# A minibinder on the strands and loops of a putative Rpb8

The binder covered a patch of β-strands and neighbouring loops on putative Rpb8-PA from Monocercomonoides exilis, where exposed hydrophobic side chains lay among charged ones.

Target sequence: MSTRAIISDIFLVTAVDSEGKRFKSVSRIEAKSDSFDFRLRLDYNCDIYNLPLGQSFSLAISPITDETLIPSYDYVMSGTVFKEEFEKPDKLVLYASFGGLLMELVGLAPHLEKIVQDDEIYLLIKKI

Starting binder, 64 residues: MMSFREAVEKAYKKGLINEEFYEALIKLVEEYPELSSEELLEELEKEMKGKSLYEIIKHVLEEQ

Predicted starting complex, target first:
Amino acid sequence: MSTRAIISDIFLVTAVDSEGKRFKSVSRIEAKSDSFDFRLRLDYNCDIYNLPLGQSFSLAISPITDETLIPSYDYVMSGTVFKEEFEKPDKLVLYASFGGLLMELVGLAPHLEKIVQDDEIYLLIKKI
Amino acid sequence: MMSFREAVEKAYKKGLINEEFYEALIKLVEEYPELSSEELLEELEKEMKGKSLYEIIKHVLEEQ
């Protein structure tokens, strides 16, 4: 396990393109994590990667200043956290954009509080 | 305040949208010159992929 990842967990794809597609090269997944009970909605480039329903994958988030994890992962995007808001007192929703591909990540505040608006990050995925 | 077009430009300069999404949003503005910025934002909200772009553009508009 990398000591540099801000977030690291195993996710399971629970839905794919459930509300349709506007761009053929973009797919949206919904996923839930195993250890920290994260909920994820994520756009990704489906021309170069595939996350089908029922796929398990490792997801890590690292600061943009740390490239050490990249060789260990299959799919990497860089982007910016542009909004963070409370869903309820102990739950945060984190929004990031990877060049227009949106991430919505929901989790307990202690697990997400180190990531703040305007942080630049890598999102790193590998299939398990 | 800031127009929809200005928000799209700002989002692109901030790296929140790439060139392909930028061009798609500019085409929307140009195809519907009669729509207000609010109406264009509503159109984005209705679409699945436009909902992702909606959240980004809405954020930029609200940063004022």

All structures and outcomes here came from computational prediction, not laboratory measurement. Each candidate carried mutations in the binder and was compared with the running best, initially the starting design.

## The loop before helix 2

The first candidate changed leucine 16 to tyrosine, and the predicted effect was negative. Leu16 had rested against the target's Thr80, Phe82 and Ser97, while its backbone hydrogen-bonded to Ser97 and Gly100. The variant had no reliable placement, perhaps because the ring was too bulky.

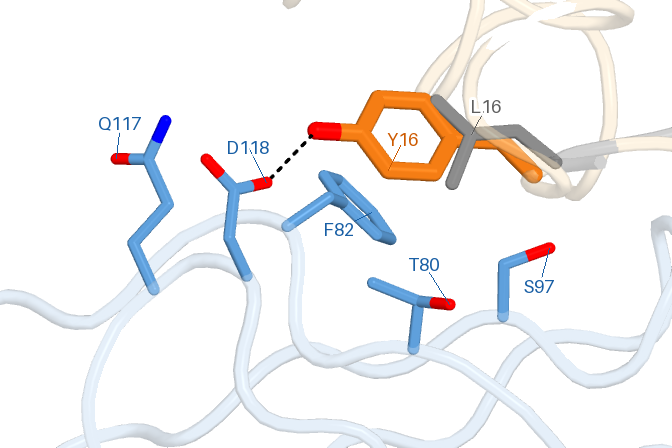
Leucine 16 to tyrosine near target Thr80, Phe82 and Ser97, with the old side chain gray, the new one orange and target residues blue. Only one of the repeated predictions is pictured each time, with dashes for its possible hydrogen bonds; the text counts only contacts that most of the models share.

With asparagine 18 to serine, the modelled interface deteriorated. Asn18 had lain against target Gly99, sharing a backbone hydrogen bond. Serine has the same backbone groups, so the uncertain pose may reflect a side-chain role in shaping the loop.

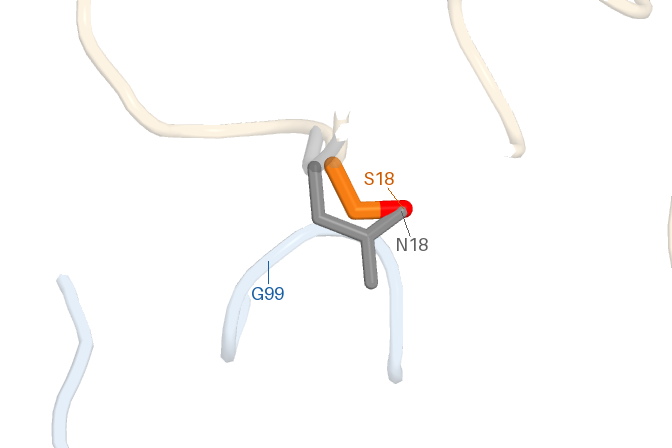
Asparagine 18 to serine beside target Gly99.

## Helix 4 and the loops nearby

Lysine 49 to arginine, together with serine 52 to lysine, had a negative predicted effect. Lys49 had only grazed target Arg22, but Ser52 had hydrogen-bonded to the target's Arg28 and Asp43 and touched Leu102. A long cation may have fitted poorly beside Arg28, though no dependable pose showed this.

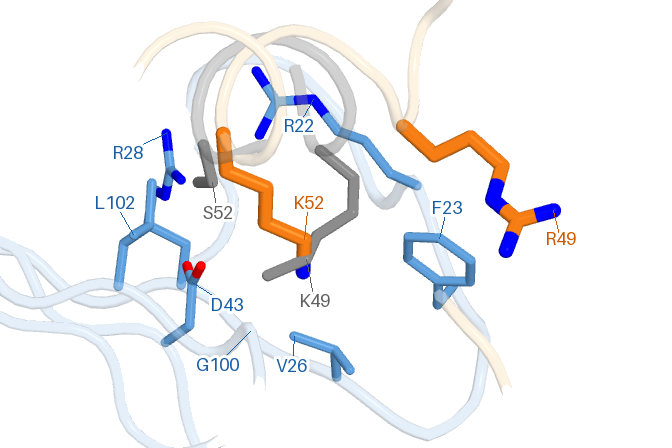
Serine 52 to lysine and lysine 49 to arginine near target Arg22, Arg28 and Asp43.

Next came glycine 50 to serine, glutamate 55 to aspartate and isoleucine 56 to aspartate; the modelled interface deteriorated. Gly50 had made no lasting contact, Glu55 had leaned on target Leu102, and Ile56 had covered the target's Phe82, Ser97 and Gly100. Burying a carboxylate is costly, making Asp56 a plausible cause of the unresolved pose.

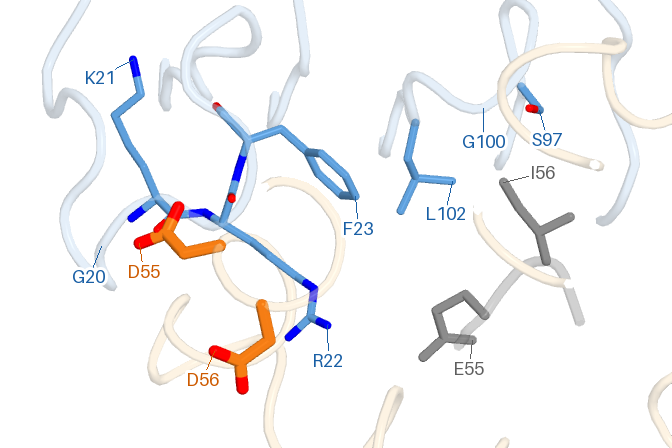
Isoleucine 56 and glutamate 55 to aspartate, overlaid on the earlier pose near target Ser97, Gly100 and Leu102.

The predicted effect of isoleucine 17 to asparagine with methionine 48 to serine was negative. Ile17 had touched target Gly100, while Met48 had no steady partner. Losing two hydrophobic side chains might have loosened the binder itself, and its placement became uncertain.

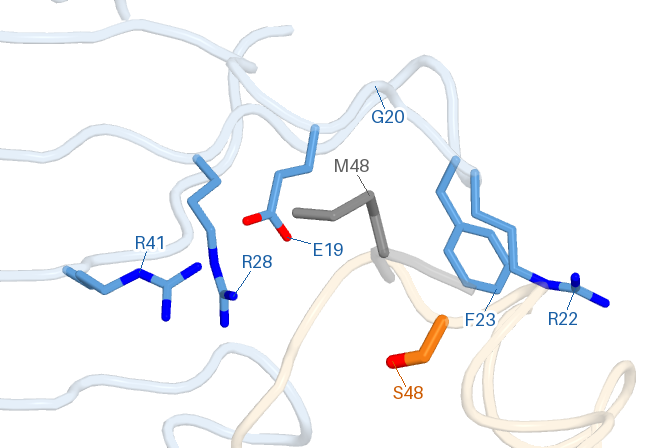
Methionine 48 to serine, overlaid on the earlier pose near target Glu19, Arg28 and Arg41.

Glutamate 47 to alanine plus glutamate 55 to glycine made the modelled interface deteriorate, leaving no trustworthy pose. Glu47 had merely brushed target Arg22. Glycine removed the side chain that met target Leu102, and it also tends to destabilize helices.

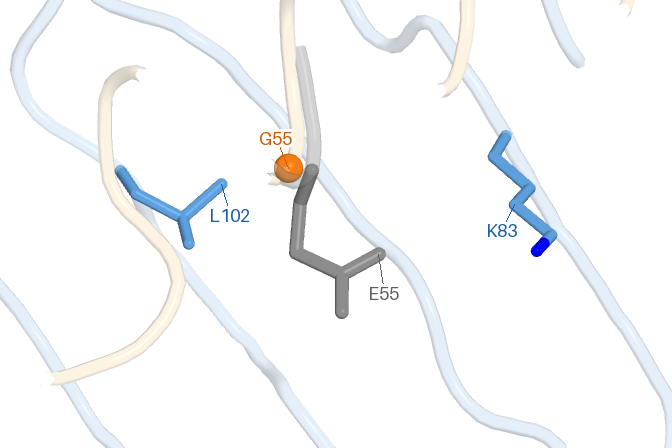
Glutamate 55 to glycine near target Lys83 and Leu102.

Another candidate combined methionine 48 to asparagine, leucine 53 to threonine and histidine 59 to aspartate, with a negative predicted effect. Leu53 had met target Phe23, and His59 had lain against target Phe82, hydrogen-bonding to its backbone. Smaller, polar replacements probably covered these rings less well, but the model settled on no pose.

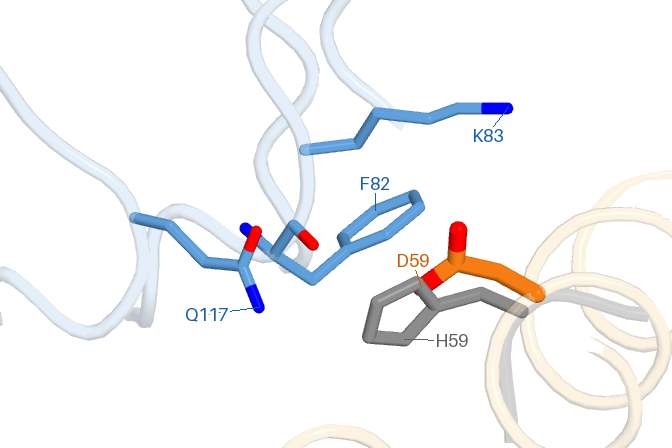
Histidine 59 to aspartate near target Phe82, Lys83 and Gln117.

## Facing the target's phenylalanines

When phenylalanine 21 went to leucine, the modelled interface deteriorated. Phe21, in helix 2, had spanned the target's Phe23, Gly99, Gly100 and Leu101. The variant could not be placed reliably, suggesting that hydrophobicity without a broad, flat ring was insufficient.

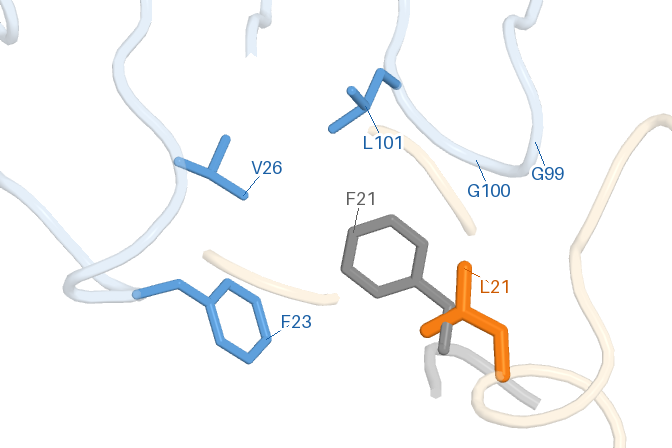
Phenylalanine 21 to leucine near target Phe23, Gly99, Gly100 and Leu101.

For leucine 16 to asparagine, the predicted effect was negative and the pose uncertain. Asparagine is close to leucine in size, so its polarity probably suited target Phe82 poorly.

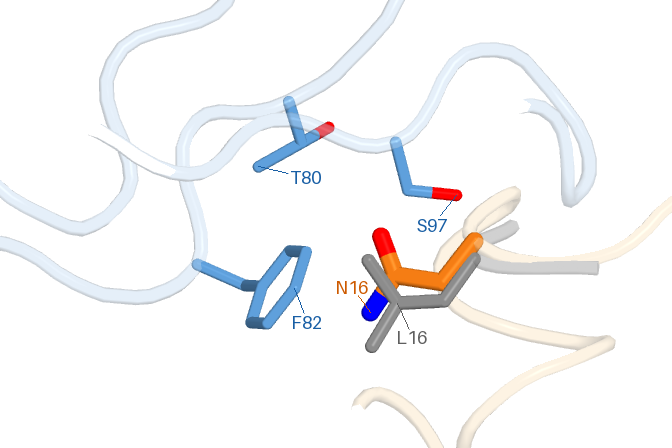
Leucine 16 to asparagine near target Thr80, Phe82 and Ser97.

Leucine 16 to histidine, glutamate 47 to aspartate and glutamate 63 to lysine together made the modelled interface deteriorate, without a convincing pose. Both glutamates had been peripheral, Glu63 just reaching target Gln117. Suspicion therefore fell on position 16, where every replacement had been more polar than leucine and differently shaped.

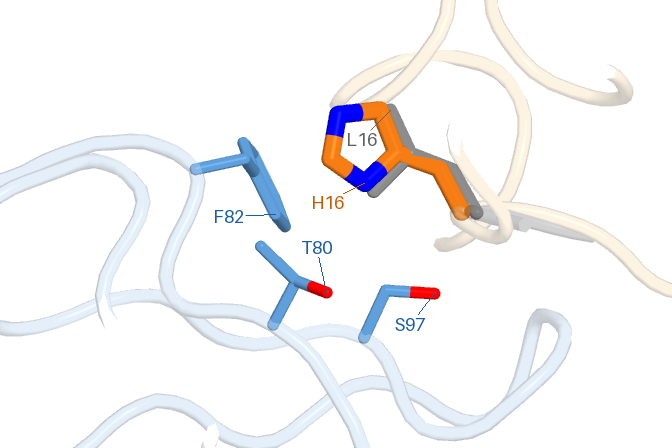
Leucine 16 to histidine near target Thr80, Phe82 and Ser97.

The predicted effect was negative for phenylalanine 21 to glutamine with serine 52 to aspartate and histidine 59 to methionine. The binder lost the rings facing the target's Phe23 and Phe82, along with the hydroxyl near its Arg28 and Asp43. With no secure placement, these losses could not be ranked.

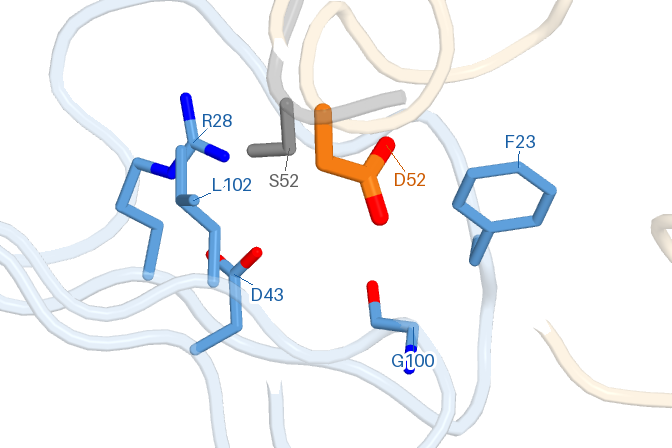
Serine 52 to aspartate near target Arg28, Asp43 and Leu102.

## The binder's loops and the start of helix 4

With isoleucine 17 to valine and methionine 48 to arginine, the modelled interface improved greatly, and this candidate became the running best. Val17 only skimmed the target's Gly99 and Gly100, while Arg48 just reached its Glu19. Charge attraction may have helped, but such light contacts did not explain so large a gain, and neither mutation was tested alone.

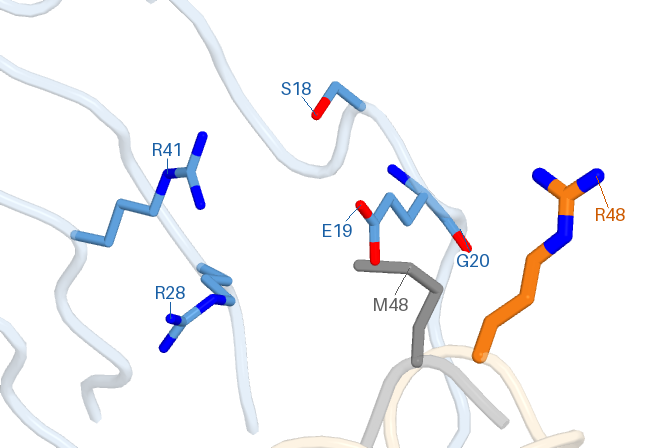
Methionine 48 to arginine near target Glu19, Arg28 and Arg41.

Glycine 50 to asparagine, serine 52 to asparagine and glutamate 55 to glutamine had a positive predicted effect, and all were carried forward. Asn50 hydrogen-bonded to target Arg22, which glycine had hardly touched. Asn52 exchanged serine's bond to target Asp43 for bonds to Arg28 and the Gly100 backbone. Gln55 stayed against target Leu102 but lost the salt bridge Glu55 had made with Lys83 in the running best.

Elsewhere, binder Glu20 met target Phe23, and binder Arg48 gained a salt bridge to target Glu19 and a backbone hydrogen bond to target Arg28. Amides both donate and accept hydrogen bonds, which may have suited this mixed-charge surface, though the credit belonged to the set.

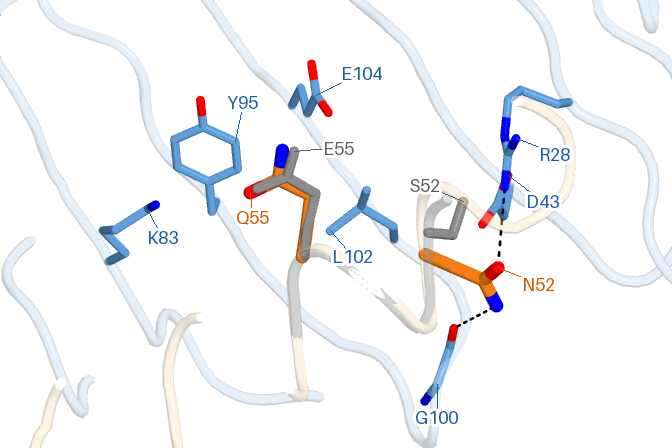
Serine 52 to asparagine and glutamate 55 to glutamine near target Arg28, Lys83, Gly100 and Leu102.

Lysine 49 to serine with isoleucine 56 to glycine made the modelled interface deteriorate sharply. Lys49 had by then lain along the target's Gly20, Lys21 and Arg22, and Ile56 still covered its Phe82. Shortening both presumably stripped away packing, and no credible pose remained.

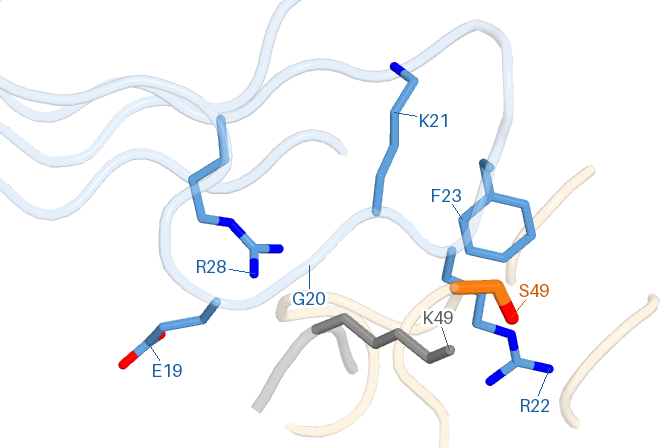
Lysine 49 to serine, overlaid on the earlier pose near target Gly20, Lys21 and Arg22.

The predicted effect of valine 17 to histidine was strongly negative, leaving the placement uncertain. Valine's faint contact with the target's Gly99 and Gly100 could not account for this. A larger, polar ring may have disturbed the loop whose backbone bonded to those glycines.

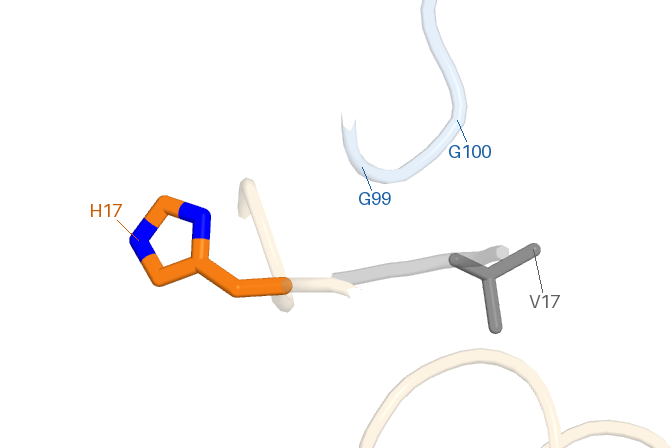
Valine 17 to histidine, overlaid on the earlier pose beside target Gly99 and Gly100.

After lysine 51 to arginine, the modelled interface improved, giving a new running best. Both side chains formed a salt bridge with target Glu104, despite the like charge of target Arg41 nearby. The addition was a backbone hydrogen bond between binder Lys49 and target Glu19, so arginine may have helped seat the adjoining loop.

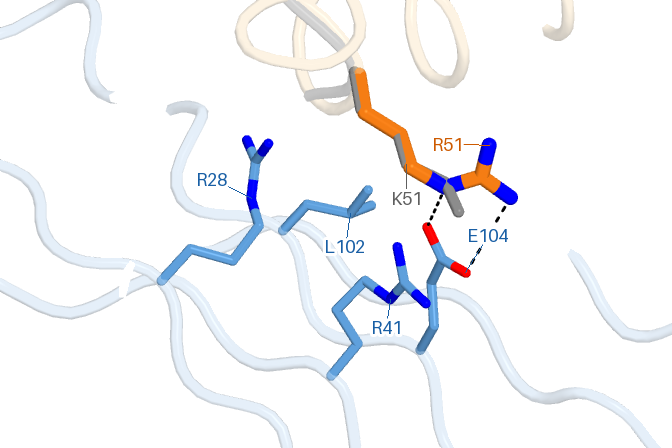
Lysine 51 to arginine near target Arg41 and Glu104.

Pairing valine 17 to histidine with phenylalanine 21 to leucine had a strongly negative predicted effect and yielded no reliable pose. Phe21's contacts had by then included target Val26 as well. Each mutation had already been unfavorable alone, so both probably contributed.

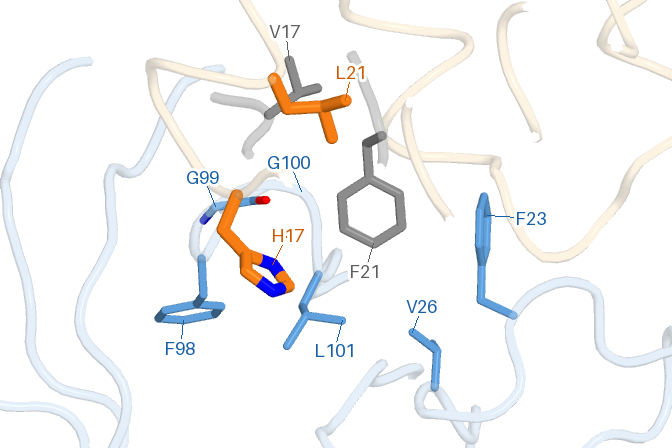
Phenylalanine 21 to leucine and valine 17 to histidine, overlaid on the earlier pose near target Phe23, Val26, Gly99 and Gly100.

## The interface as a whole

The best design carried Val17, Arg48, Asn50, Arg51, Asn52 and Gln55. Its modelled interface was confidently placed and greatly improved over the start.

Final binder: MMSFREAVEKAYKKGLVNEEFYEALIKLVEEYPELSSEELLEELEKERKNRNLYQIIKHVLEEQ

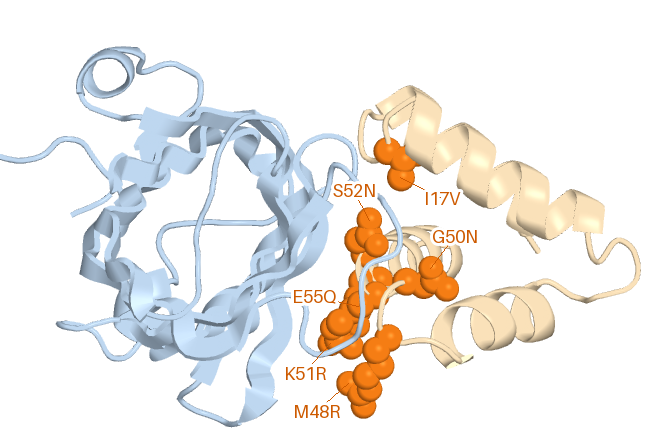
The final complex, with the target pale blue, the binder pale orange and the changed side chains as orange spheres.

The predictions favored a hydrophobic centre: binder Leu16 and Ile56 against target Phe82, and binder Phe21 and Leu53 against target Phe23. Binder His59 added packing and a hydrogen bond at target Phe82. The backbone at binder positions 16 and 18 paired with the target's Gly100 and Gly99, with a compact hydrophobic residue preferred at 17.

Around this centre, they favored arginines at binder positions 48 and 51, facing the target's Glu19 and Glu104, and Lys49 along its Gly20–Arg22 loop. Neutral amides at 50, 52 and 55 hydrogen-bonded in the final model to the target's Arg22, Arg28 and Lys83, respectively. Apart from Arg51, these gains came only in combinations.

The predictions disfavored polar or aromatic replacements for Leu16, serine at 18, histidine at 17 and loss of the ring at 21. Charge at 52 and glycine or aspartate at 55 or 56 also looked best avoided, though these were tested only alongside other mutations.